The target was a DUF1573 domain-containing protein from Bacteroidota. Its binding site consisted mainly of loops and adjoining strand residues, against which a 70-residue minibinder laid the first and third of its three helices.

Target sequence: MKKNLIFLLSFVLIGLCSYAQDQGKKVLTNVVNENSNQASFKFEKDEFDFGNLKQGESSTYEFKFTNEGSEPLVISKAEGSCGCTVPVYPKEPIMKGQTAIIKVTFNSTGKSGVQDKTVTITSNAKQNPMVLHMKGIVEKPSEPASTPGTTPK

Starting binder sequence: SSAYEEALRRFLEALGRSAQYFSEEEIIELIEEFFREMAEAESAEDYEQVGVEMIKKVVEKALEKKEQQQ

This is the structural model for those sequences.
Amino acid sequence: MKKNLIFLLSFVLIGLCSYAQDQGKKVLTNVVNENSNQASFKFEKDEFDFGNLKQGESSTYEFKFTNEGSEPLVISKAEGSCGCTVPVYPKEPIMKGQTAIIKVTFNSTGKSGVQDKTVTITSNAKQNPMVLHMKGIVEKPSEPASTPGTTPK
Amino acid sequence: SSAYEEALRRFLEALGRSAQYFSEEEIIELIEEFFREMAEAESAEDYEQVGVEMIKKVVEKALEKKEQQQ
């Protein structure tokens, strides 16, 4: 028991000292490292124009990104600007050089006109928060052919 | 050993980047948990899994604390 505790403490101390000396004293000094090692989003597109959508229809787009940083990229939260905009994101860390997607669905029920809905992504990446956009126009249902008025024929 | 060393390196990098959000006691606890989990691991795949899980824990805790500071 005492022997195992001493080994555990030795590993902790050796690991801290060795790592701090190799990487500088950033871990032990509580300094934020801003170099290229930090996880980093590289999205192909950070906005999608869904064009014209009939009211009640949904549009889904998969925002593809790569982690260009060396540290694993961890997404802790993704929130739409409204309940109409729903993100699905990977729960596992995205490793160096790996590609992943954030799938966003916009539901146009109860909407009309110009839309610009957002998803805000919270992560350990340099780009935090990261904001994605779903843009387009929602068309109202067709109006009746006849107009209420004084001269119907 | 290579998988062990890589898991340790990645964990310490994540912890170092997030260290400003943790007290000294919290940092020691996270390091102790890492080594405790690694001691129970028996394969390169287990080392990698412990590393991934511990990095996720560190990052999630740090982001939570960062939000509280704002």

In the starting complex, binder helix 1 met the polar target residues Q38 and E71. Helix 3 covered the target's nonpolar P72, V74 and P93 and reached its T122, S123 and N124. All structures and effects on binding described here were plausible estimates from structure prediction, and none was measured. Each candidate was made from, and compared with, the best design up to that point, called the working design.

The first candidate carried R17L in helix 1, replacing an arginine that lay against target Q38 and E71 and formed a salt bridge with the latter. For this binder, the change was predicted to hinder binding. The variant could not be placed reliably on the target. A leucine side chain offers neither a charge nor a hydrogen bond, so it probably left E71 without a polar partner.

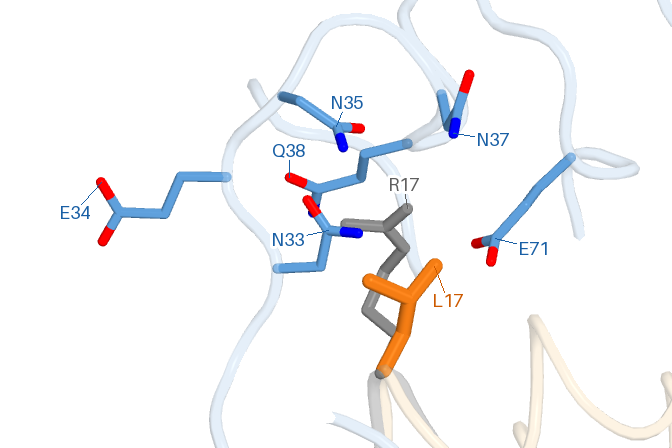
R17L overlaid on the earlier pose, with the old side chain in gray, the new one in orange and target residues, including Q38 and E71, in blue. These views use one predicted model apiece and draw its polar contacts as dashes; a bond that most other predictions lack is treated as absent in the text.

A19N/K56W altered a helix 1 alanine with no consistent target contact and a helix 3 lysine that hydrogen-bonded to the backbone of target K91. According to the structural model, the pair decreased binding. No dependable binding geometry emerged. Losing the hydrogen bond or crowding the target loop with an indole ring may have been responsible, although an effect of the asparagine could not be excluded.

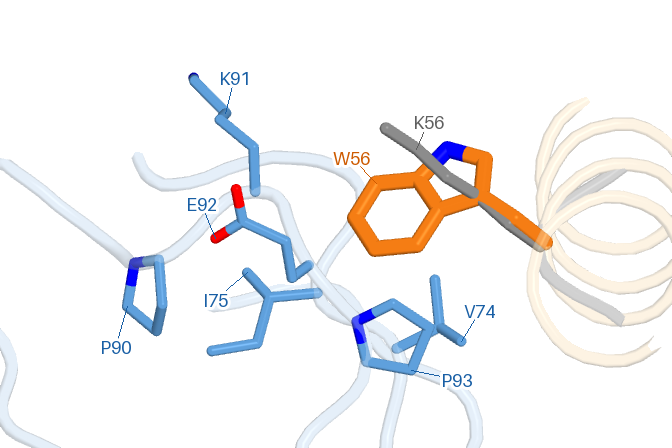
K56W overlaid on the earlier pose, near target K91, E92 and P93.

R17K/K56Y replaced both the arginine paired with target E71 and the lysine bonded to target K91. Predicted engagement of the target waned, and the binder's position became uncertain. Two polar contacts on different helices had been altered at once, so the loss could not be assigned to either.

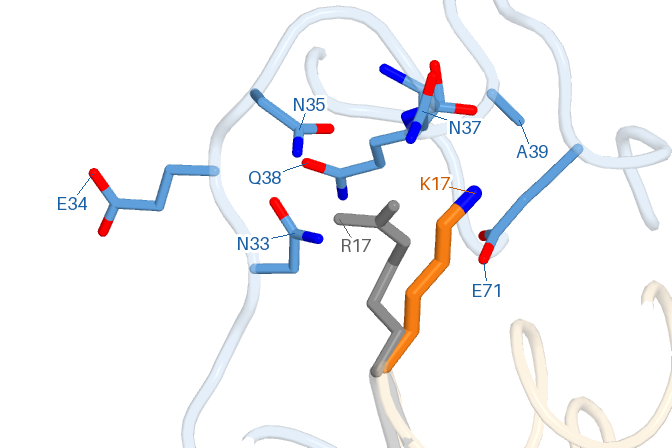
R17K, from R17K/K56Y, overlaid on the earlier pose near target N37, Q38 and E71.

R17K/V59A combined the same change beside target E71 with the shortening of a helix 3 valine that rested on target V74 and N124. With both included, the binder was expected to underperform the working design. Its contacts could not be assigned with confidence. Alanine may have left a gap over target V74, but the lysine could also have accounted for the result. The starting sequence remained the working design.

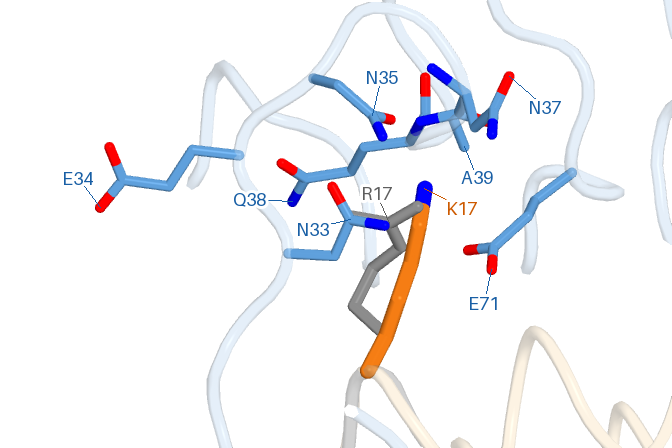
R17K, from R17K/V59A, overlaid on the earlier pose near target Q38 and E71.

A14V enlarged a helix 1 alanine that only grazed target E71. The change was predicted to help binding greatly, and it was carried forward. The new valine packed against target P72, and the binder shifted on the target. Its two additional methyl groups probably reached a nonpolar proline surface that alanine was too short to cover, giving helix 1 a hydrophobic foothold beside its polar contacts.

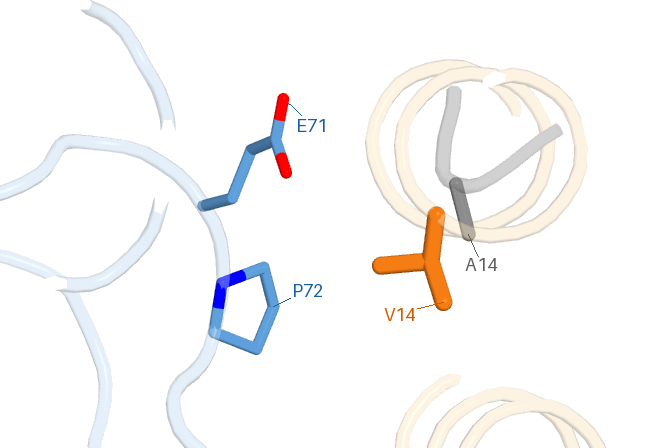
A14V beside target E71 and P72.

L63Y placed an aromatic ring in helix 3, where leucine had lain against the target strand residues T122 and S123. In the structural model, binding decreased sharply. No well-defined complex was obtained, possibly because the long, rigid tyrosine side chain could not fit where the helix met the strand.

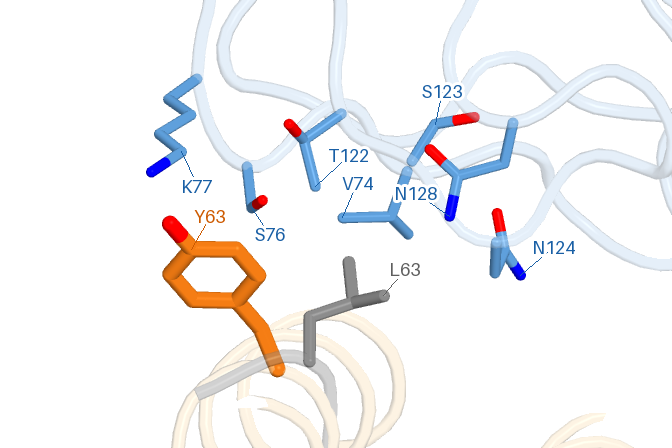
L63Y overlaid on the earlier pose, near target T122, S123 and N124.

L8I exchanged a helix 1 leucine that had no lasting contact with the target for its isomer. Computed engagement persisted essentially unchanged, and the change was not retained. Isoleucine likewise stayed out of the interface, although binder K56 gained packing against target K91. Moving a branch point in a side chain away from the site apparently mattered little.

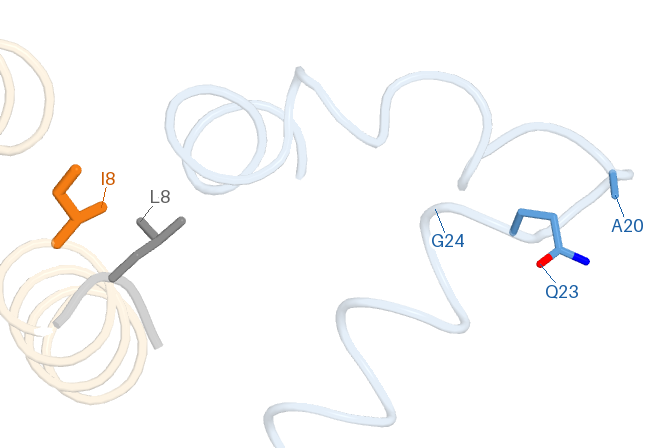
L8I with target A20, Q23 and G24.

R17N substituted a short, neutral amide for the arginine that touched target Q38 and paired with target E71. With this change, the binder was expected to track the working design closely, and arginine was kept. In a shifted pose, the asparagine hydrogen-bonded to target N37 and E71, while binder E13 gained hydrogen bonds to target S70 and the E71 backbone. This network probably compensated for the salt bridge, suggesting that a positive charge at position 17 was dispensable.

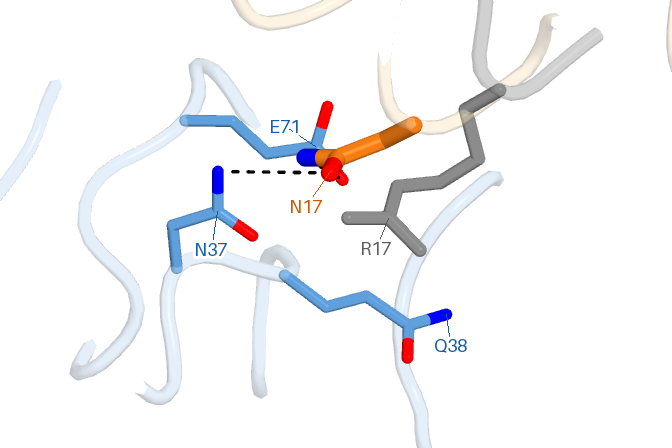
R17N with target N37, Q38 and E71.

L63H introduced an imidazole ring in place of the leucine contacting target T122 and S123. For this binder, the change was predicted to hinder binding severely. The variant had no reliable placement. Histidine is smaller than tyrosine but also flat and partly polar, and it may have been a similarly poor substitute for branched aliphatic packing.

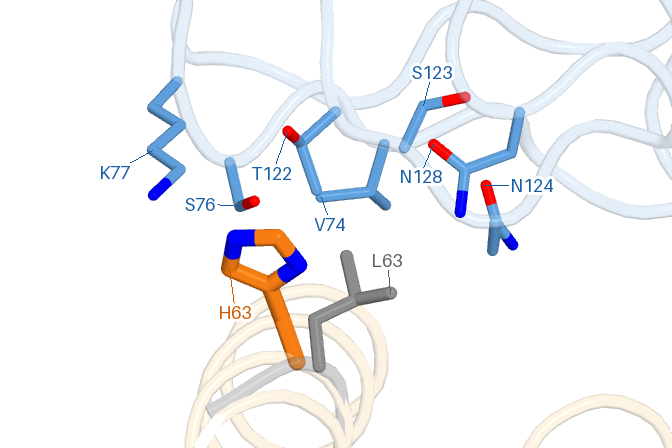
L63H overlaid on the earlier pose, near target V74, T122 and S123.

S1Q lengthened the binder's N-terminal residue, which made no regular contact with the target. According to the model, binding was largely unaffected, and the working design stood. Glutamine found no partner either, as might be expected at a free chain end. The pose moved and binder K56 packed against target K91, without evident benefit.

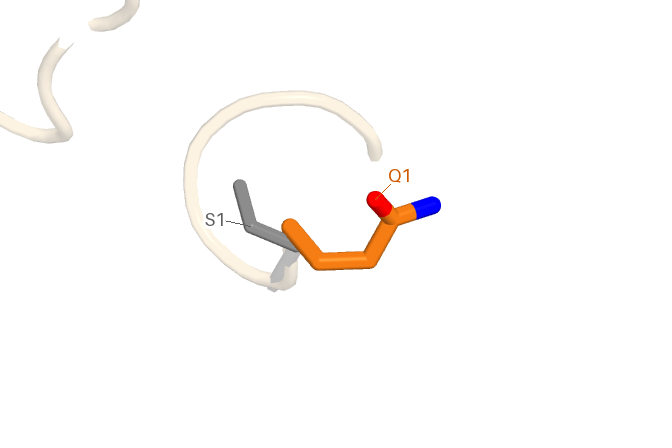
S1Q with the earlier binder overlaid on the new pose and no target residue near enough to be drawn.

L63Q put a flexible amide where leucine met target T122 and S123. Predicted engagement fell steeply, and the interface could no longer be defined. Because glutamine is close to leucine in size and has no ring, bulk alone was an unlikely explanation for the results at this position. Tyrosine, histidine and glutamine all bring polar groups, which suggested that the contact depended on leucine's nonpolar surface, even opposite threonine and serine.

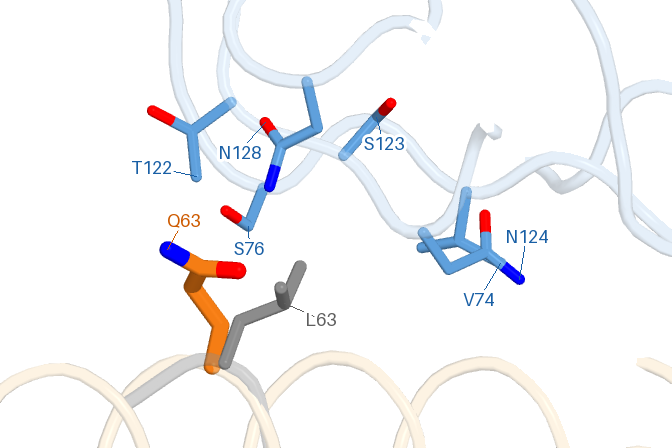
L63Q overlaid on the earlier pose, near target S76, T122 and S123.

R17K was next made alone, preserving the charge of the arginine that contacted target Q38 and E71. With lysine in place, the binder was expected to fall far short of the working design. No trustworthy pose was found. Arginine and asparagine both end in planar groups able to form several hydrogen bonds, and lysine's single ammonium group probably could not reproduce that geometry.

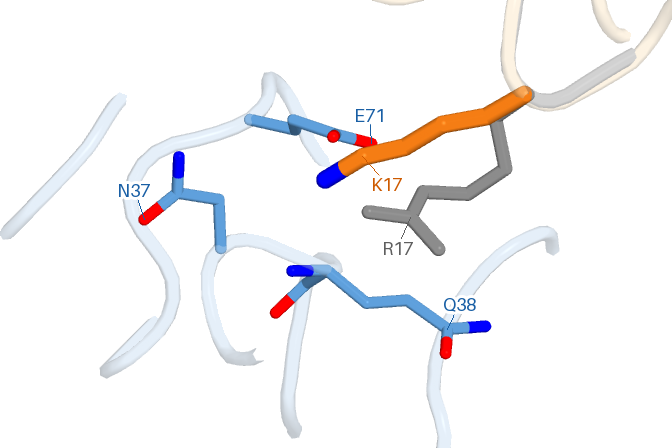
R17K overlaid on the earlier pose, near target N37, Q38 and E71.

R17K/E32R joined that replacement of the E71-bound arginine to a charge reversal in helix 2, at a glutamate that only brushed target I14. The pair was predicted to hinder binding strongly, and the binder's placement was again uncertain. Since R17K alone had produced a large loss, E32R evidently failed to rescue it, but its own effect remained unknown.

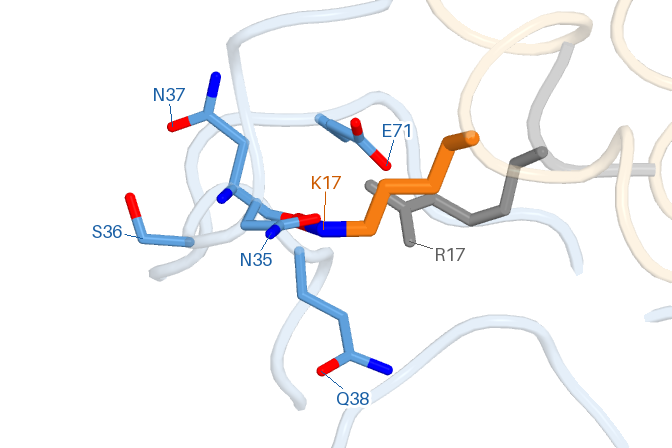
R17K, from R17K/E32R, near target S36, Q38 and E71.

F22L/I55L changed a loop phenylalanine with no stable target contact and a helix 3 isoleucine that sat against target P72. According to the structural model, binding increased, and both changes entered the working design. The backbone of binder L22 hydrogen-bonded to K25 in a target helix, while binder L55 touched both target P72 and P93. Leucine branches farther from the backbone than isoleucine, which may have let it span the two prolines, and the smaller residue at position 22 may have let the loop settle closer. Neither change was tested separately.

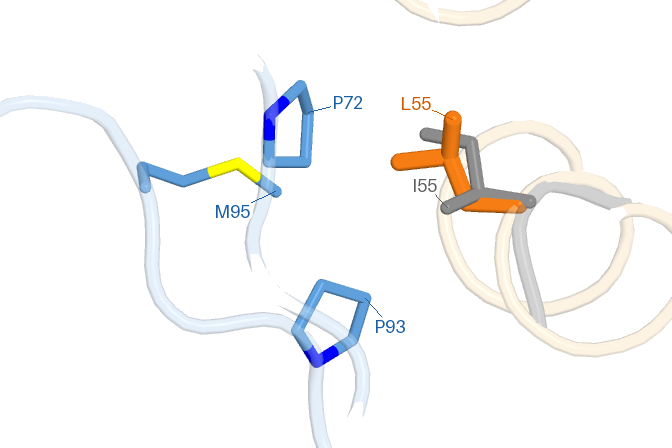
I55L with the earlier binder overlaid on the new pose, near target P72, P93 and M95.

E13A removed a helix 1 carboxylate that by then lay against target S36. Modelled engagement of the target intensified, and the change was kept. Alanine made only glancing contact with target V32, S36 and E71, but binder R17 gained a hydrogen bond to the S36 backbone. The smaller residue probably made room for that arginine. It may also have relieved repulsion from target E71, which had been close to the glutamate in the starting complex.

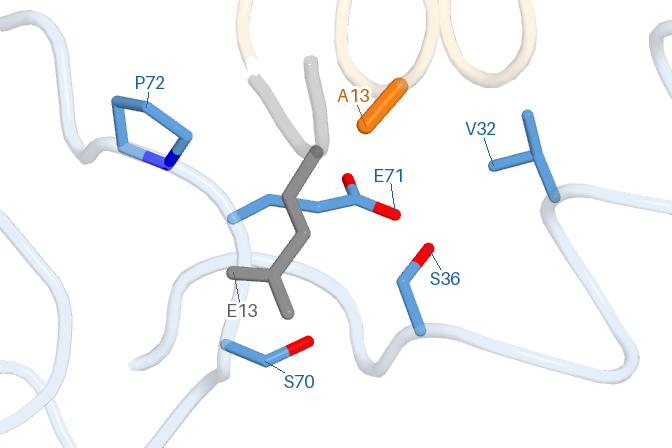
E13A with target V32, S36 and E71.

E60I replaced a helix 3 glutamate that scarcely reached target S76. With it included, the binder was expected to perform much like the working design, and it was not adopted. Isoleucine packed against target S76, and two contacts seen at the start returned: binder L63 with target T122, and the salt bridge from binder E67 to target K77. The contacts did not explain why these additions brought no advantage.

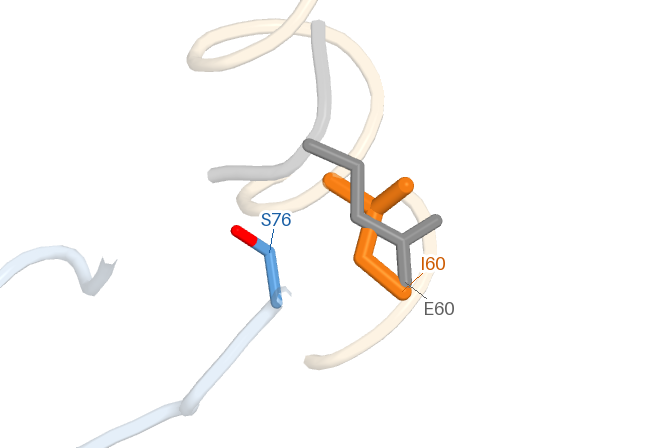
E60I beside target S76.

The best design overall therefore carried E13A/A14V/F22L/I55L. It was predicted to bind far better than the starting design, through a confidently modelled interface.

Final binder sequence: SSAYEEALRRFLAVLGRSAQYLSEEEIIELIEEFFREMAEAESAEDYEQVGVEMLKKVVEKALEKKEQQQ

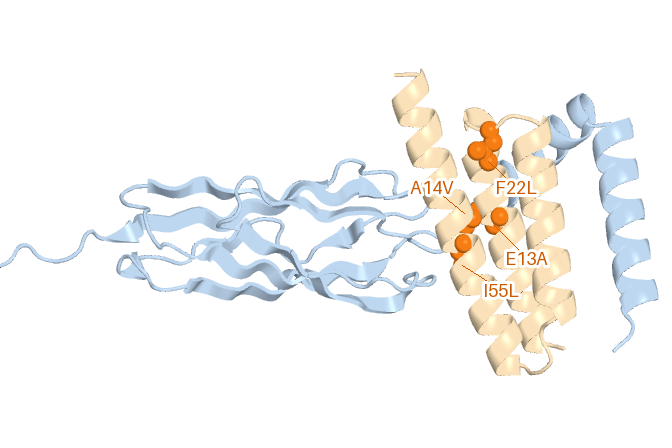
The final complex, with the target in pale blue, the binder in pale orange and the side chains that differ from the start as orange spheres.

Taken together, the predictions favored a binder that covered this target's proline-bearing loops with medium-sized aliphatic side chains. Binder V14 and L55 converged on target P72, binder V52 and L55 covered target P93, and binder V59 lay against target V74 and N124. Binder R10 added packing against target P72 and M95, while binder A19, L22 and I27 gathered around target K25, the first two through backbone hydrogen bonds. Valine at position 14 gave the largest predicted gain, and position 63, against target S123, favored leucine over every more polar residue tried.

Beside this nonpolar surface, the predictions favored a planar hydrogen-bonding group at binder position 17 to meet target E71, with arginine retained and asparagine comparable where it was tested. Alongside the arginine, a small, uncharged residue was preferred at position 13. The choices to avoid were lysine or leucine at position 17 and tyrosine, histidine or glutamine at position 63, whereas the changes tried at positions 1, 8 and 60 made little predicted difference.